Interviewer: The target is an endonuclease from Metallosphaera hakonensis: MGSMAEEWETDYEEVRLFFKEVLEAERIDLSSMNTFTFKDKEGKFGLKGVTYKINILTAHGKVYLIELKSFANADDVDWFFFKTSVIAKALGFSEPIRMFMAVTATDEALERAKEYGIKMLAADVIEKPKPRRSGGRKLQS

The starting design is a 68-residue minibinder: NNYPVLKREQTELEGKIYDVTYADDDGNIRATVYRAETGKLVFQIFADSIEIARILIRKKVKLRARKQ

Predicted structure:
Amino acid sequence: MGSMAEEWETDYEEVRLFFKEVLEAERIDLSSMNTFTFKDKEGKFGLKGVTYKINILTAHGKVYLIELKSFANADDVDWFFFKTSVIAKALGFSEPIRMFMAVTATDEALERAKEYGIKMLAADVIEKPKPRRSGGRKLQS
Amino acid sequence: NNYPVLKREQTELEGKIYDVTYADDDGNIRATVYRAETGKLVFQIFADSIEIARILIRKKVKLRARKQ
């Protein structure tokens, strides 16, 4: 009954353990992080009927909204910004610190994080392949 | 991109020697890691400080070594 959920949680835990030591150097203890779940039944703060899940902790007198992923692209960062904005409104956080940690991230994800003011850590920065054009390459000017 | 270099250093990790370049990417750190013996690019790190980048590099190198 819980095996699929345990597999999902195991992948998440491996990423969390990877970054735990990193954040200890900033005096941020990921063991104190709590997962918060919020369903916006009426769409009062975000999308109607959507359930948002986010990691929250308090450090240095500030609230941190945290994402941990093994791989992140620009869409992941966009979604993180949106859902943390919903959560901040719902919980009344006026100046949360958004932090996104990825084992591997595309350059586009890093650019989006900069645009949103998200603190981002990536242990491997890659350039995503460009979209392949339909029908292949043609000889044309 | 052509980011201003803040620091270069050489470090030994898991029995191999790496040259690391830390560059300023709009107030964040982009660290580029090369094998010292070959000059080949191994990976690149993005972090909010040189100290954090060093920790990420050490963990990434250890992870790569365990895959052998």

Designer: All structures and effects on binding here are computational judgments, drawn from a model's assessment of the interface rather than from measurement.

Interviewer: The first mutant is p.Asp48Pro/p.Lys59Asn/p.Lys60Glu. Binder Asp48 pairs with target Lys119 but lies near target Glu26. On the binder helix, Lys59 engages target Phe18 and Glu21, and Lys60 pairs with target Asp124. What happens?

Designer: It is predicted to stabilize the complex and becomes the parent sequence. Pro48 rests against target Lys119 and Leu121, while Asn59 keeps a hydrogen bond to the backbone of target Phe18. Glu60 faces a like charge in target Asp124, but binder Arg64 now pairs with that residue. Added nonpolar contact may help, though no replacement can be credited alone.

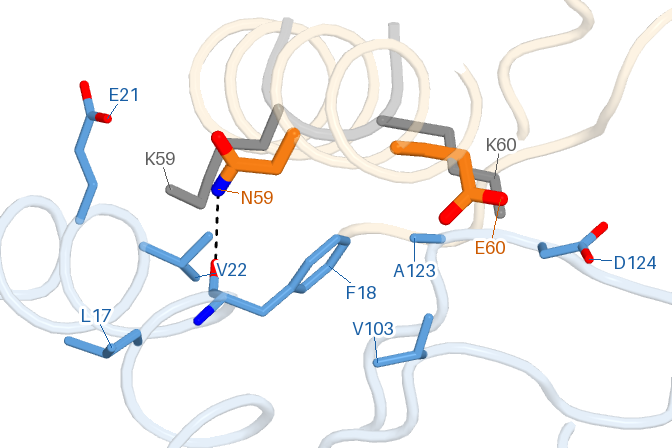
Binder p.Lys60Glu/p.Lys59Asn near target Phe18, Glu21 and Asp124, with old side chains gray, new ones orange and target residues blue. These views use one predicted model apiece and draw its polar contacts as dashes; the text follows the consensus of the predictions, so the two can differ.

Interviewer: What about p.Ile52Glu, at a helix position touching target Val22?

Designer: A large predicted loss, with no reliable binding pose. A carboxylate probably suits this greasy spot poorly, especially with target Glu26 nearby.

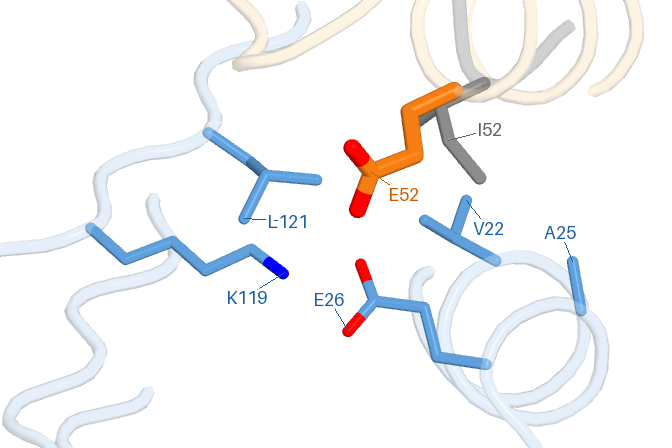
Binder p.Ile52Glu near target Val22, Glu26 and Leu121.

Interviewer: In p.Arg30Lys/p.Glu51Tyr/p.Ile55Leu/p.Glu60Phe, the old residues respectively pair with target Asp107, graze Ala25, contact Glu21 and Val22, and sit near Asp124.

Designer: That ranks far lower. Lys30 keeps the salt bridge, Tyr51 meets target Ala25, and Phe60 reaches target Phe18, Val103, Ala123 and Asp124. However, Leu55 loses target Glu21, and binder Arg64 loses its salt bridge. The added bulk may disturb the helix's seating.

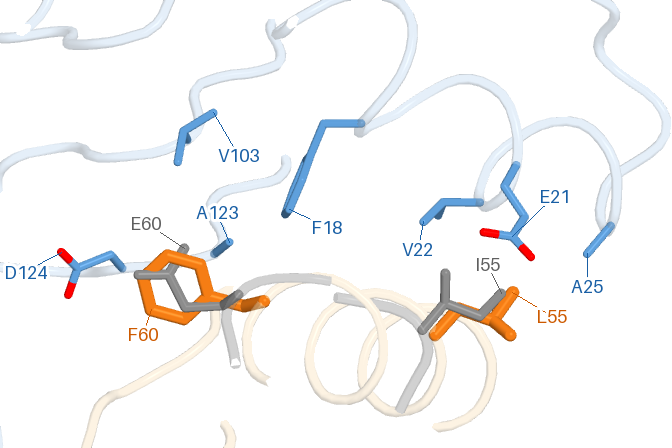
Binder p.Glu60Phe/p.Ile55Leu near target Phe18, Val22 and Asp124.

Interviewer: Take p.Leu56His/p.Glu60Asn/p.Leu63Met/p.Arg66Phe, all on the helix. Leu56 nestles among target Phe19, Val22, Leu121 and Ala123. Glu60 neighbors target Asp124, Leu63 touches target Phe18, and Arg66 has no steady partner.

Designer: The calculation strongly disfavors it and finds no convincing pose. I suspect the polar histidine in a hydrophobic pocket, but the other replacements could contribute.

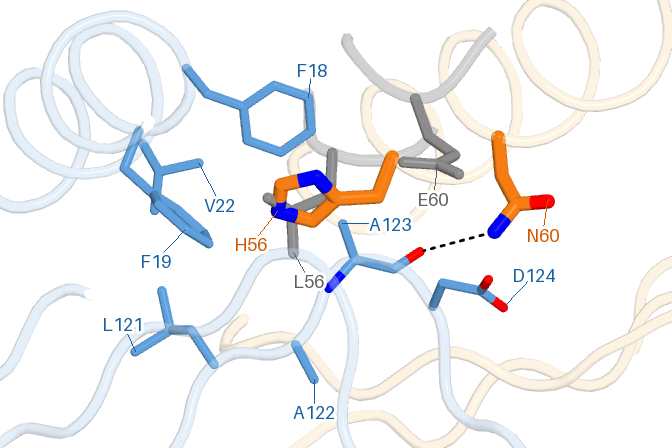
Binder p.Leu56His/p.Glu60Asn near target Phe19, Val22 and Asp124.

Interviewer: And p.Ala23Gly, at a strand position without lasting target contact?

Designer: This is a better predicted binder, so it becomes the parent sequence. Gly23 has no steady partner either, and the contacts don't explain the gain.

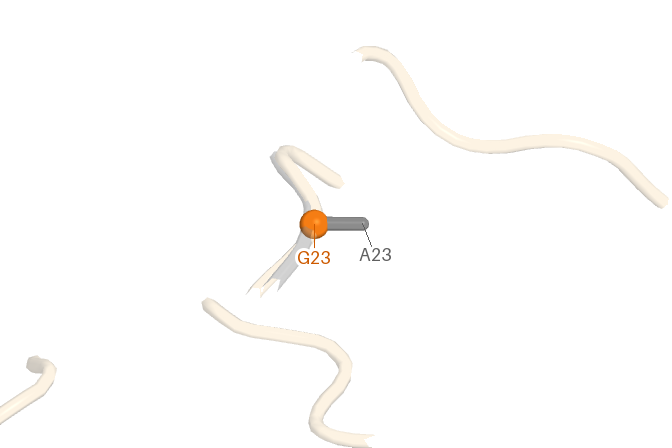
Binder p.Ala23Gly, with no target residue close enough to draw.

Interviewer: How does p.Leu56Lys fare, replacing the leucine among target Phe19, Val22, Leu121 and Ala123?

Designer: It is predicted to destabilize the complex severely, and no dependable pose emerges. Burying a charge among nonpolar side chains is costly, which suggests this pocket needs a hydrophobic occupant.

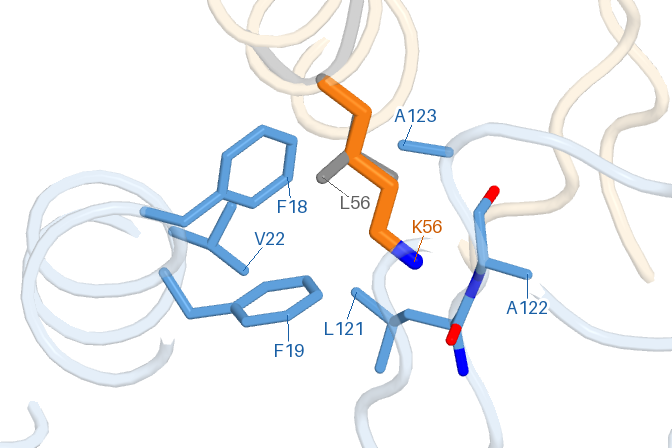
Binder p.Leu56Lys, laid onto the parent's pose, near target Phe19, Val22 and Leu121.

Interviewer: Next is p.Ile17Thr/p.Tyr22Phe/p.Leu41Glu/p.Ile45Leu. Of these, only Ile45, on the binder's fourth strand, steadily touches the target, at Ala123.

Designer: The calculation favors it, and all four replacements enter the parent sequence. Leu45 still lies against target Ala123, and the others stay off the interface. The benefit might lie within the binder's own fold, but the contacts offer no explanation.

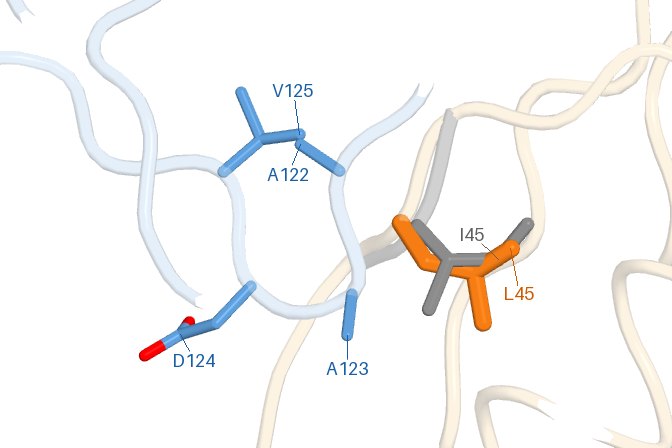
Binder p.Ile45Leu beside target Ala123 and Asp124.

Interviewer: Consider the strand replacements p.Asp25Val/p.Phe43Arg/p.Leu45Met. Asp25 has no stable partner, Phe43 brushes target Ala123 and Asp124, and Leu45 contacts target Ala123.

Designer: A much poorer predicted binder. Met45 keeps its contact and Val25 makes none. Arg43 forms a salt bridge with target Asp124, while binder Arg64 loses that partner and binder Leu56 loses target Leu121. The new charge pair may come at the expense of the helix's fit.

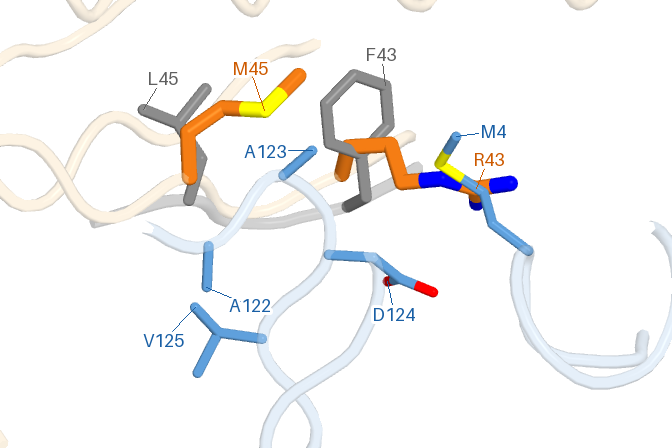
Binder p.Leu45Met/p.Phe43Arg near target Ala123 and Asp124.

Interviewer: What of p.Glu51Asp/p.Asn59Val/p.Arg66Phe? Glu51 and Arg66 only skim target Ala25 and Glu14, respectively. Asn59 lies against target Phe18 and hydrogen-bonds to its backbone.

Designer: It ranks much lower. Asp51 and Phe66 make no steady contact, and Val59 touches target Phe18 without the hydrogen bond. That missing bond is a plausible cause, though this mutant doesn't isolate it.

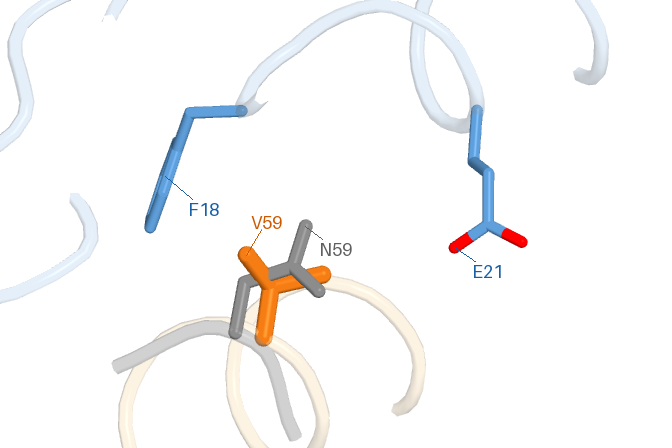
Binder p.Asn59Val near target Phe18 and Glu21.

Interviewer: Now p.Leu45Met/p.Ile52Arg/p.Leu63Phe/p.Lys67Gln, where the old residues touch target Ala123, Val22, Phe18 and Arg137, in that order.

Designer: The predicted loss is large, and the pose becomes uncertain. As with glutamate, a charge at binder position 52 may be unwelcome beside target Val22, although any of these replacements could share the blame.

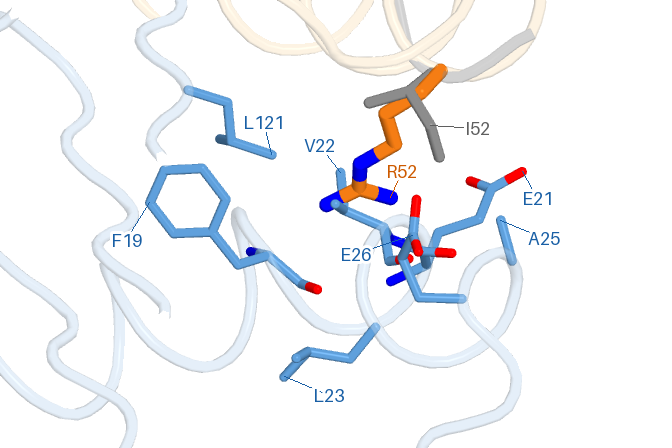
Binder p.Ile52Arg, laid onto the parent's pose, near target Val22, Glu26 and Leu121.

Interviewer: Then p.Phe46Asn/p.Glu60Asn/p.Leu63Tyr/p.Arg66Lys. Phe46 touches target Leu110 and pairs backbones with target Ala122. Glu60 sits near target Asp124 and forms a salt bridge with target Arg137. Leu63 contacts target Phe18, and Arg66 grazes target Glu14.

Designer: The calculation disfavors it. Asn46 keeps both contacts, the asparagines add hydrogen bonds to the backbone at target Met120 and Ala123, and Tyr63 also reaches target Trp8. Those additions may not offset losing the Glu60 salt bridge and the contact between binder Leu56 and target Leu121.

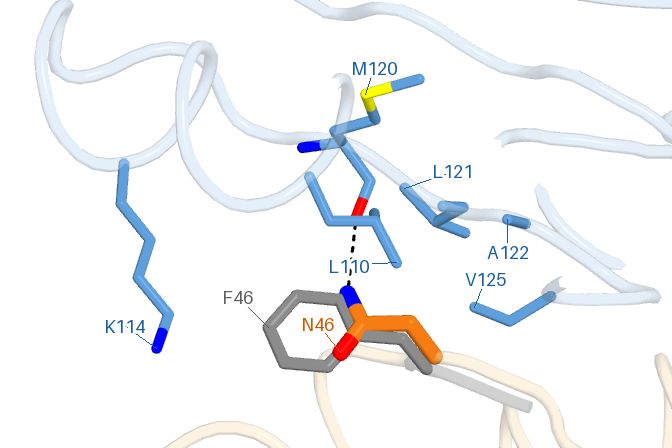
Binder p.Phe46Asn near target Leu110, Met120 and Ala122.

Interviewer: And p.Phe46Val alone, at that strand position beside target Leu110 and Ala122?

Designer: It ranks about level, and the parent sequence stays. Val46 preserves both the packing and the backbone hydrogen bond, so the aromatic ring appears dispensable.

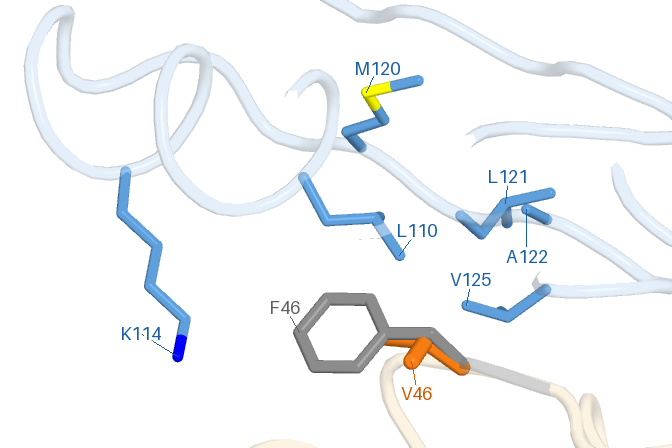
Binder p.Phe46Val near target Leu110 and Ala122.

Interviewer: How about p.Ile55Asn/p.Glu60Asp/p.Arg66His? Ile55 covers target Glu21 and Val22, Glu60 pairs with target Arg137, and Arg66 skims target Glu14.

Designer: This is a poorer predicted binder. Asn55 hydrogen-bonds to the backbone of target Val22, but the shorter Asp60 loses its salt bridge and His66 has no steady partner. Binder Ile52, Leu56 and Arg58 also lose target Val22, Leu121 and Glu21, respectively, suggesting that the helix sits differently.

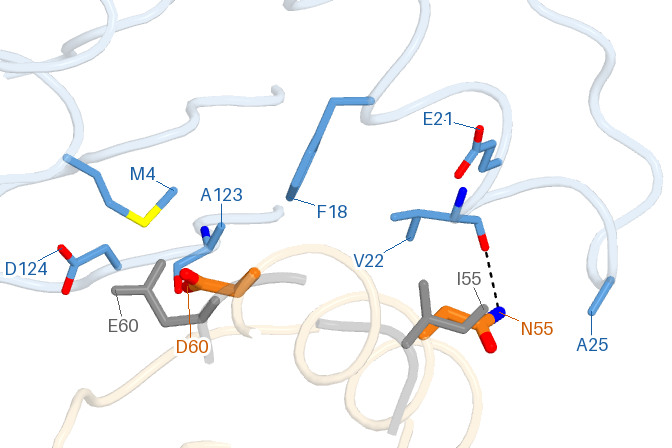
Binder p.Glu60Asp/p.Ile55Asn near target Glu21, Val22 and Asp124.

Interviewer: In p.Phe46Tyr/p.Glu51Met/p.Arg66Glu, Phe46 starts against target Leu110 and Ala122, while the other two lightly touch target Ala25 and Glu14.

Designer: The mutant is predicted to destabilize the complex considerably. Tyr46 additionally reaches target Lys114 and Met120, Met51 remains marginal, and Glu66 makes no steady contact. These contacts don't account for so large a drop.

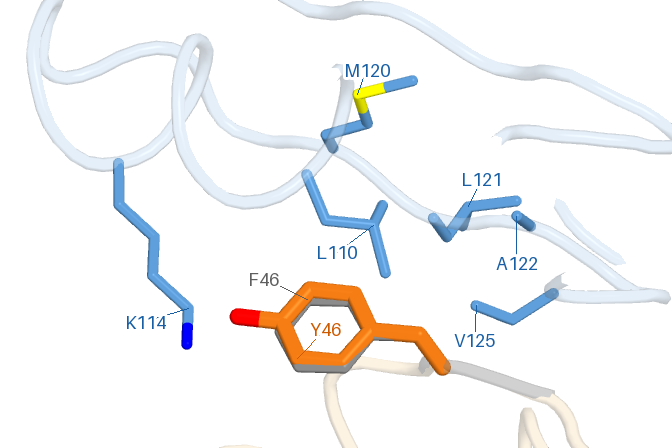
Binder p.Phe46Tyr near target Leu110, Lys114 and Met120.

Interviewer: What does p.Asn59Val do by itself, replacing the asparagine bonded to the backbone of target Phe18?

Designer: It produces a large predicted loss. Val59 still touches target Phe18, but its side chain cannot hydrogen-bond. That bond probably helps anchor the helix, and valine's low helix propensity may add to the cost.

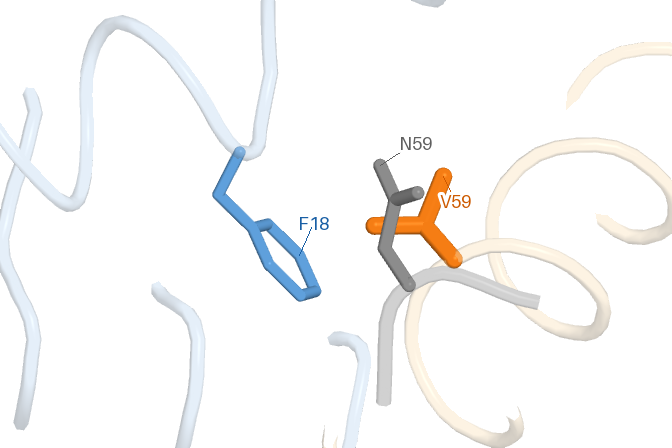
Binder p.Asn59Val beside target Phe18.

Interviewer: Take p.Ile52Thr/p.Ile55Asn/p.Arg58His/p.Asn59Tyr. Both isoleucines contact target Val22, Arg58 pairs with target Glu21, and Asn59 bonds to target Phe18.

Designer: It is heavily disfavored by the calculation. Thr52 hydrogen-bonds to target Glu26, and Asn55 to the backbone of target Val22. His58 loses the salt bridge, and Tyr59 leans on target Phe18 and Glu21 without the backbone bond. The new polar contacts seem a poor trade for those anchors and the hydrophobic cover.

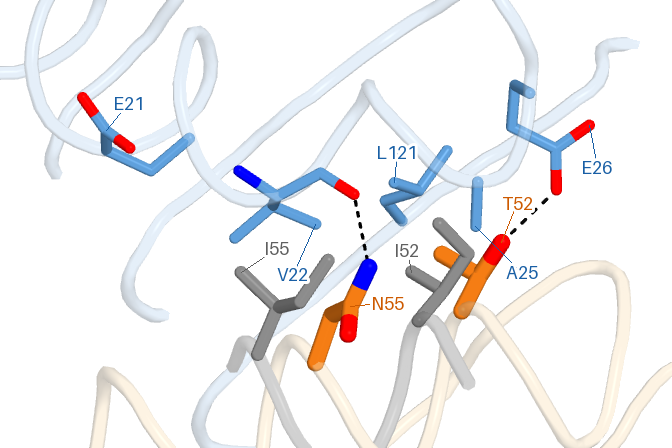
Binder p.Ile52Thr/p.Ile55Asn near target Val22 and Glu26.

Interviewer: And p.Thr32Ile/p.Val33Ile/p.Leu45Ile/p.Asn59Lys? The first two strand positions have no steady partners, Leu45 touches target Ala123, and Asn59 bonds to target Phe18.

Designer: It ranks lower. Ile45 keeps its contact, while Ile32 and Ile33 make none. Lys59 gains a salt bridge with target Glu21 but here lacks the backbone hydrogen bond, which may matter more. The strand replacements could also contribute.

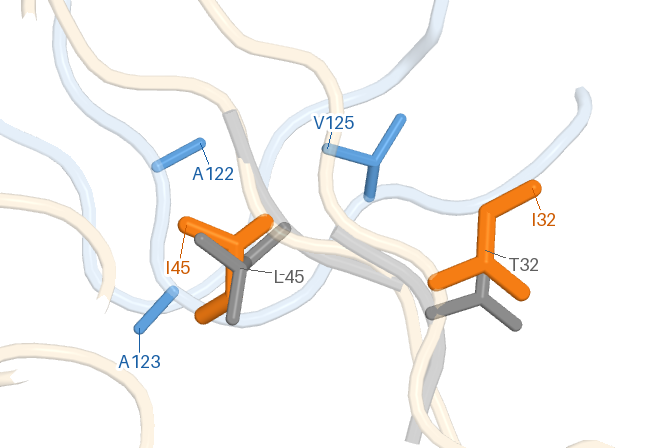
Binder p.Leu45Ile/p.Thr32Ile near target Ala122, Ala123 and Val125.

Interviewer: What about p.Asn59His alone, again at the contact with target Phe18?

Designer: A predicted loss, though milder than with valine. His59 stays against target Phe18 but hydrogen-bonds to target Glu21 instead. Asparagine seems better shaped to reach the backbone.

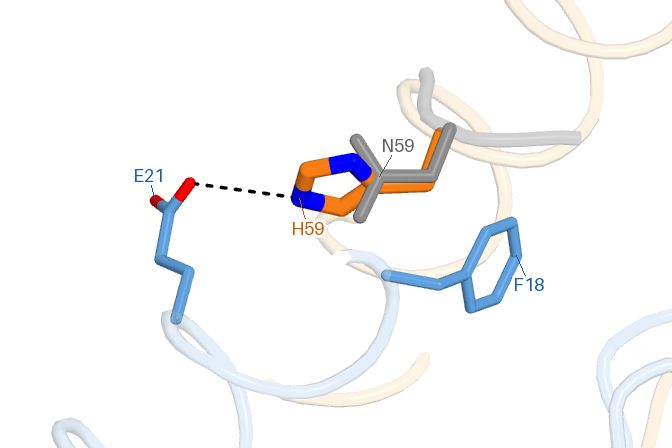
Binder p.Asn59His near target Phe18 and Glu21.

Interviewer: Now p.Phe46Met/p.Leu56Val/p.Glu60Ser. Phe46 meets target Leu110 and Ala122, Leu56 fills the pocket by target Phe19 and Val22, and Glu60 pairs with target Arg137.

Designer: That is a far poorer predicted binder. Met46 retains its contacts, but Val56 holds only target Leu121 and Ala123, Ser60 loses the salt bridge, and binder Pro48 leaves target Leu121. An underfilled pocket is a likely contributor, though untested on its own.

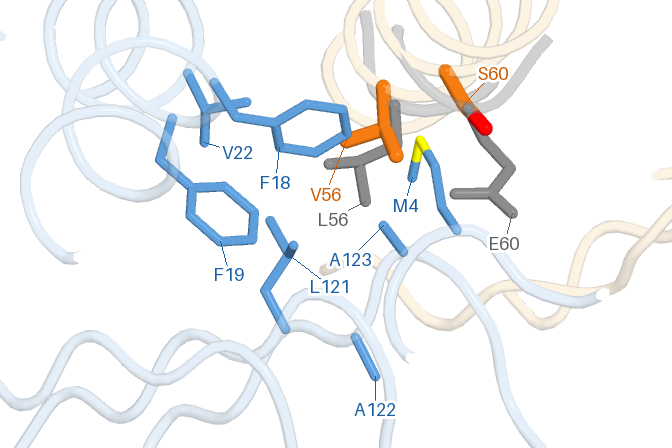
Binder p.Leu56Val/p.Glu60Ser near target Phe18, Phe19 and Val22.

Interviewer: Which design ranks highest overall?

Designer: The parent sequence carrying p.Ile17Thr/p.Tyr22Phe/p.Ala23Gly/p.Leu41Glu/p.Ile45Leu/p.Asp48Pro/p.Lys59Asn/p.Lys60Glu. It is a far better predicted binder than the start, with a confidently modelled interface: NNYPVLKREQTELEGKTYDVTFGDDDGNIRATVYRAETGKEVFQLFAPSIEIARILIRNEVKLRARKQ

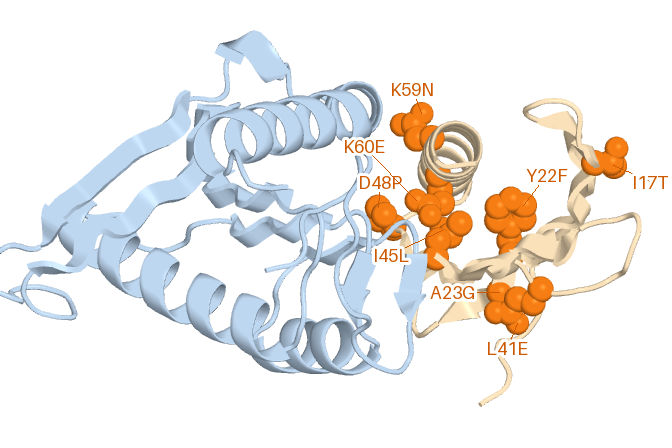
The whole final complex, with the target pale blue, the binder pale orange and side chains differing from the start as orange spheres.

Interviewer: What does this target want from a binder?

Designer: The predictions favor a helix laid over the hydrophobic patch of target Phe18, Phe19, Val22, Leu121 and Ala123. Binder Ile52 and Leu56 appear central, supported by Pro48, Ile55 and Leu63. Asparagine is preferred at binder position 59, where it can hydrogen-bond to the backbone of target Phe18.

Alongside, binder Gln44 and Phe46 pair backbones with target Val125 and Ala122, and either phenylalanine or valine serves at position 46. Salt bridges line the rim: binder Asp26 with target Lys114, Arg30 with Asp107, Arg58 with Glu21, Glu60 with Arg137 and Arg64 with Asp124. Their individual worth remains untested.

The calculations argue against charges at binder positions 52 and 56, and against giving up the Asn59 bond. Extra contacts elsewhere tend not to pay when the existing hydrophobic packing or salt bridges are lost.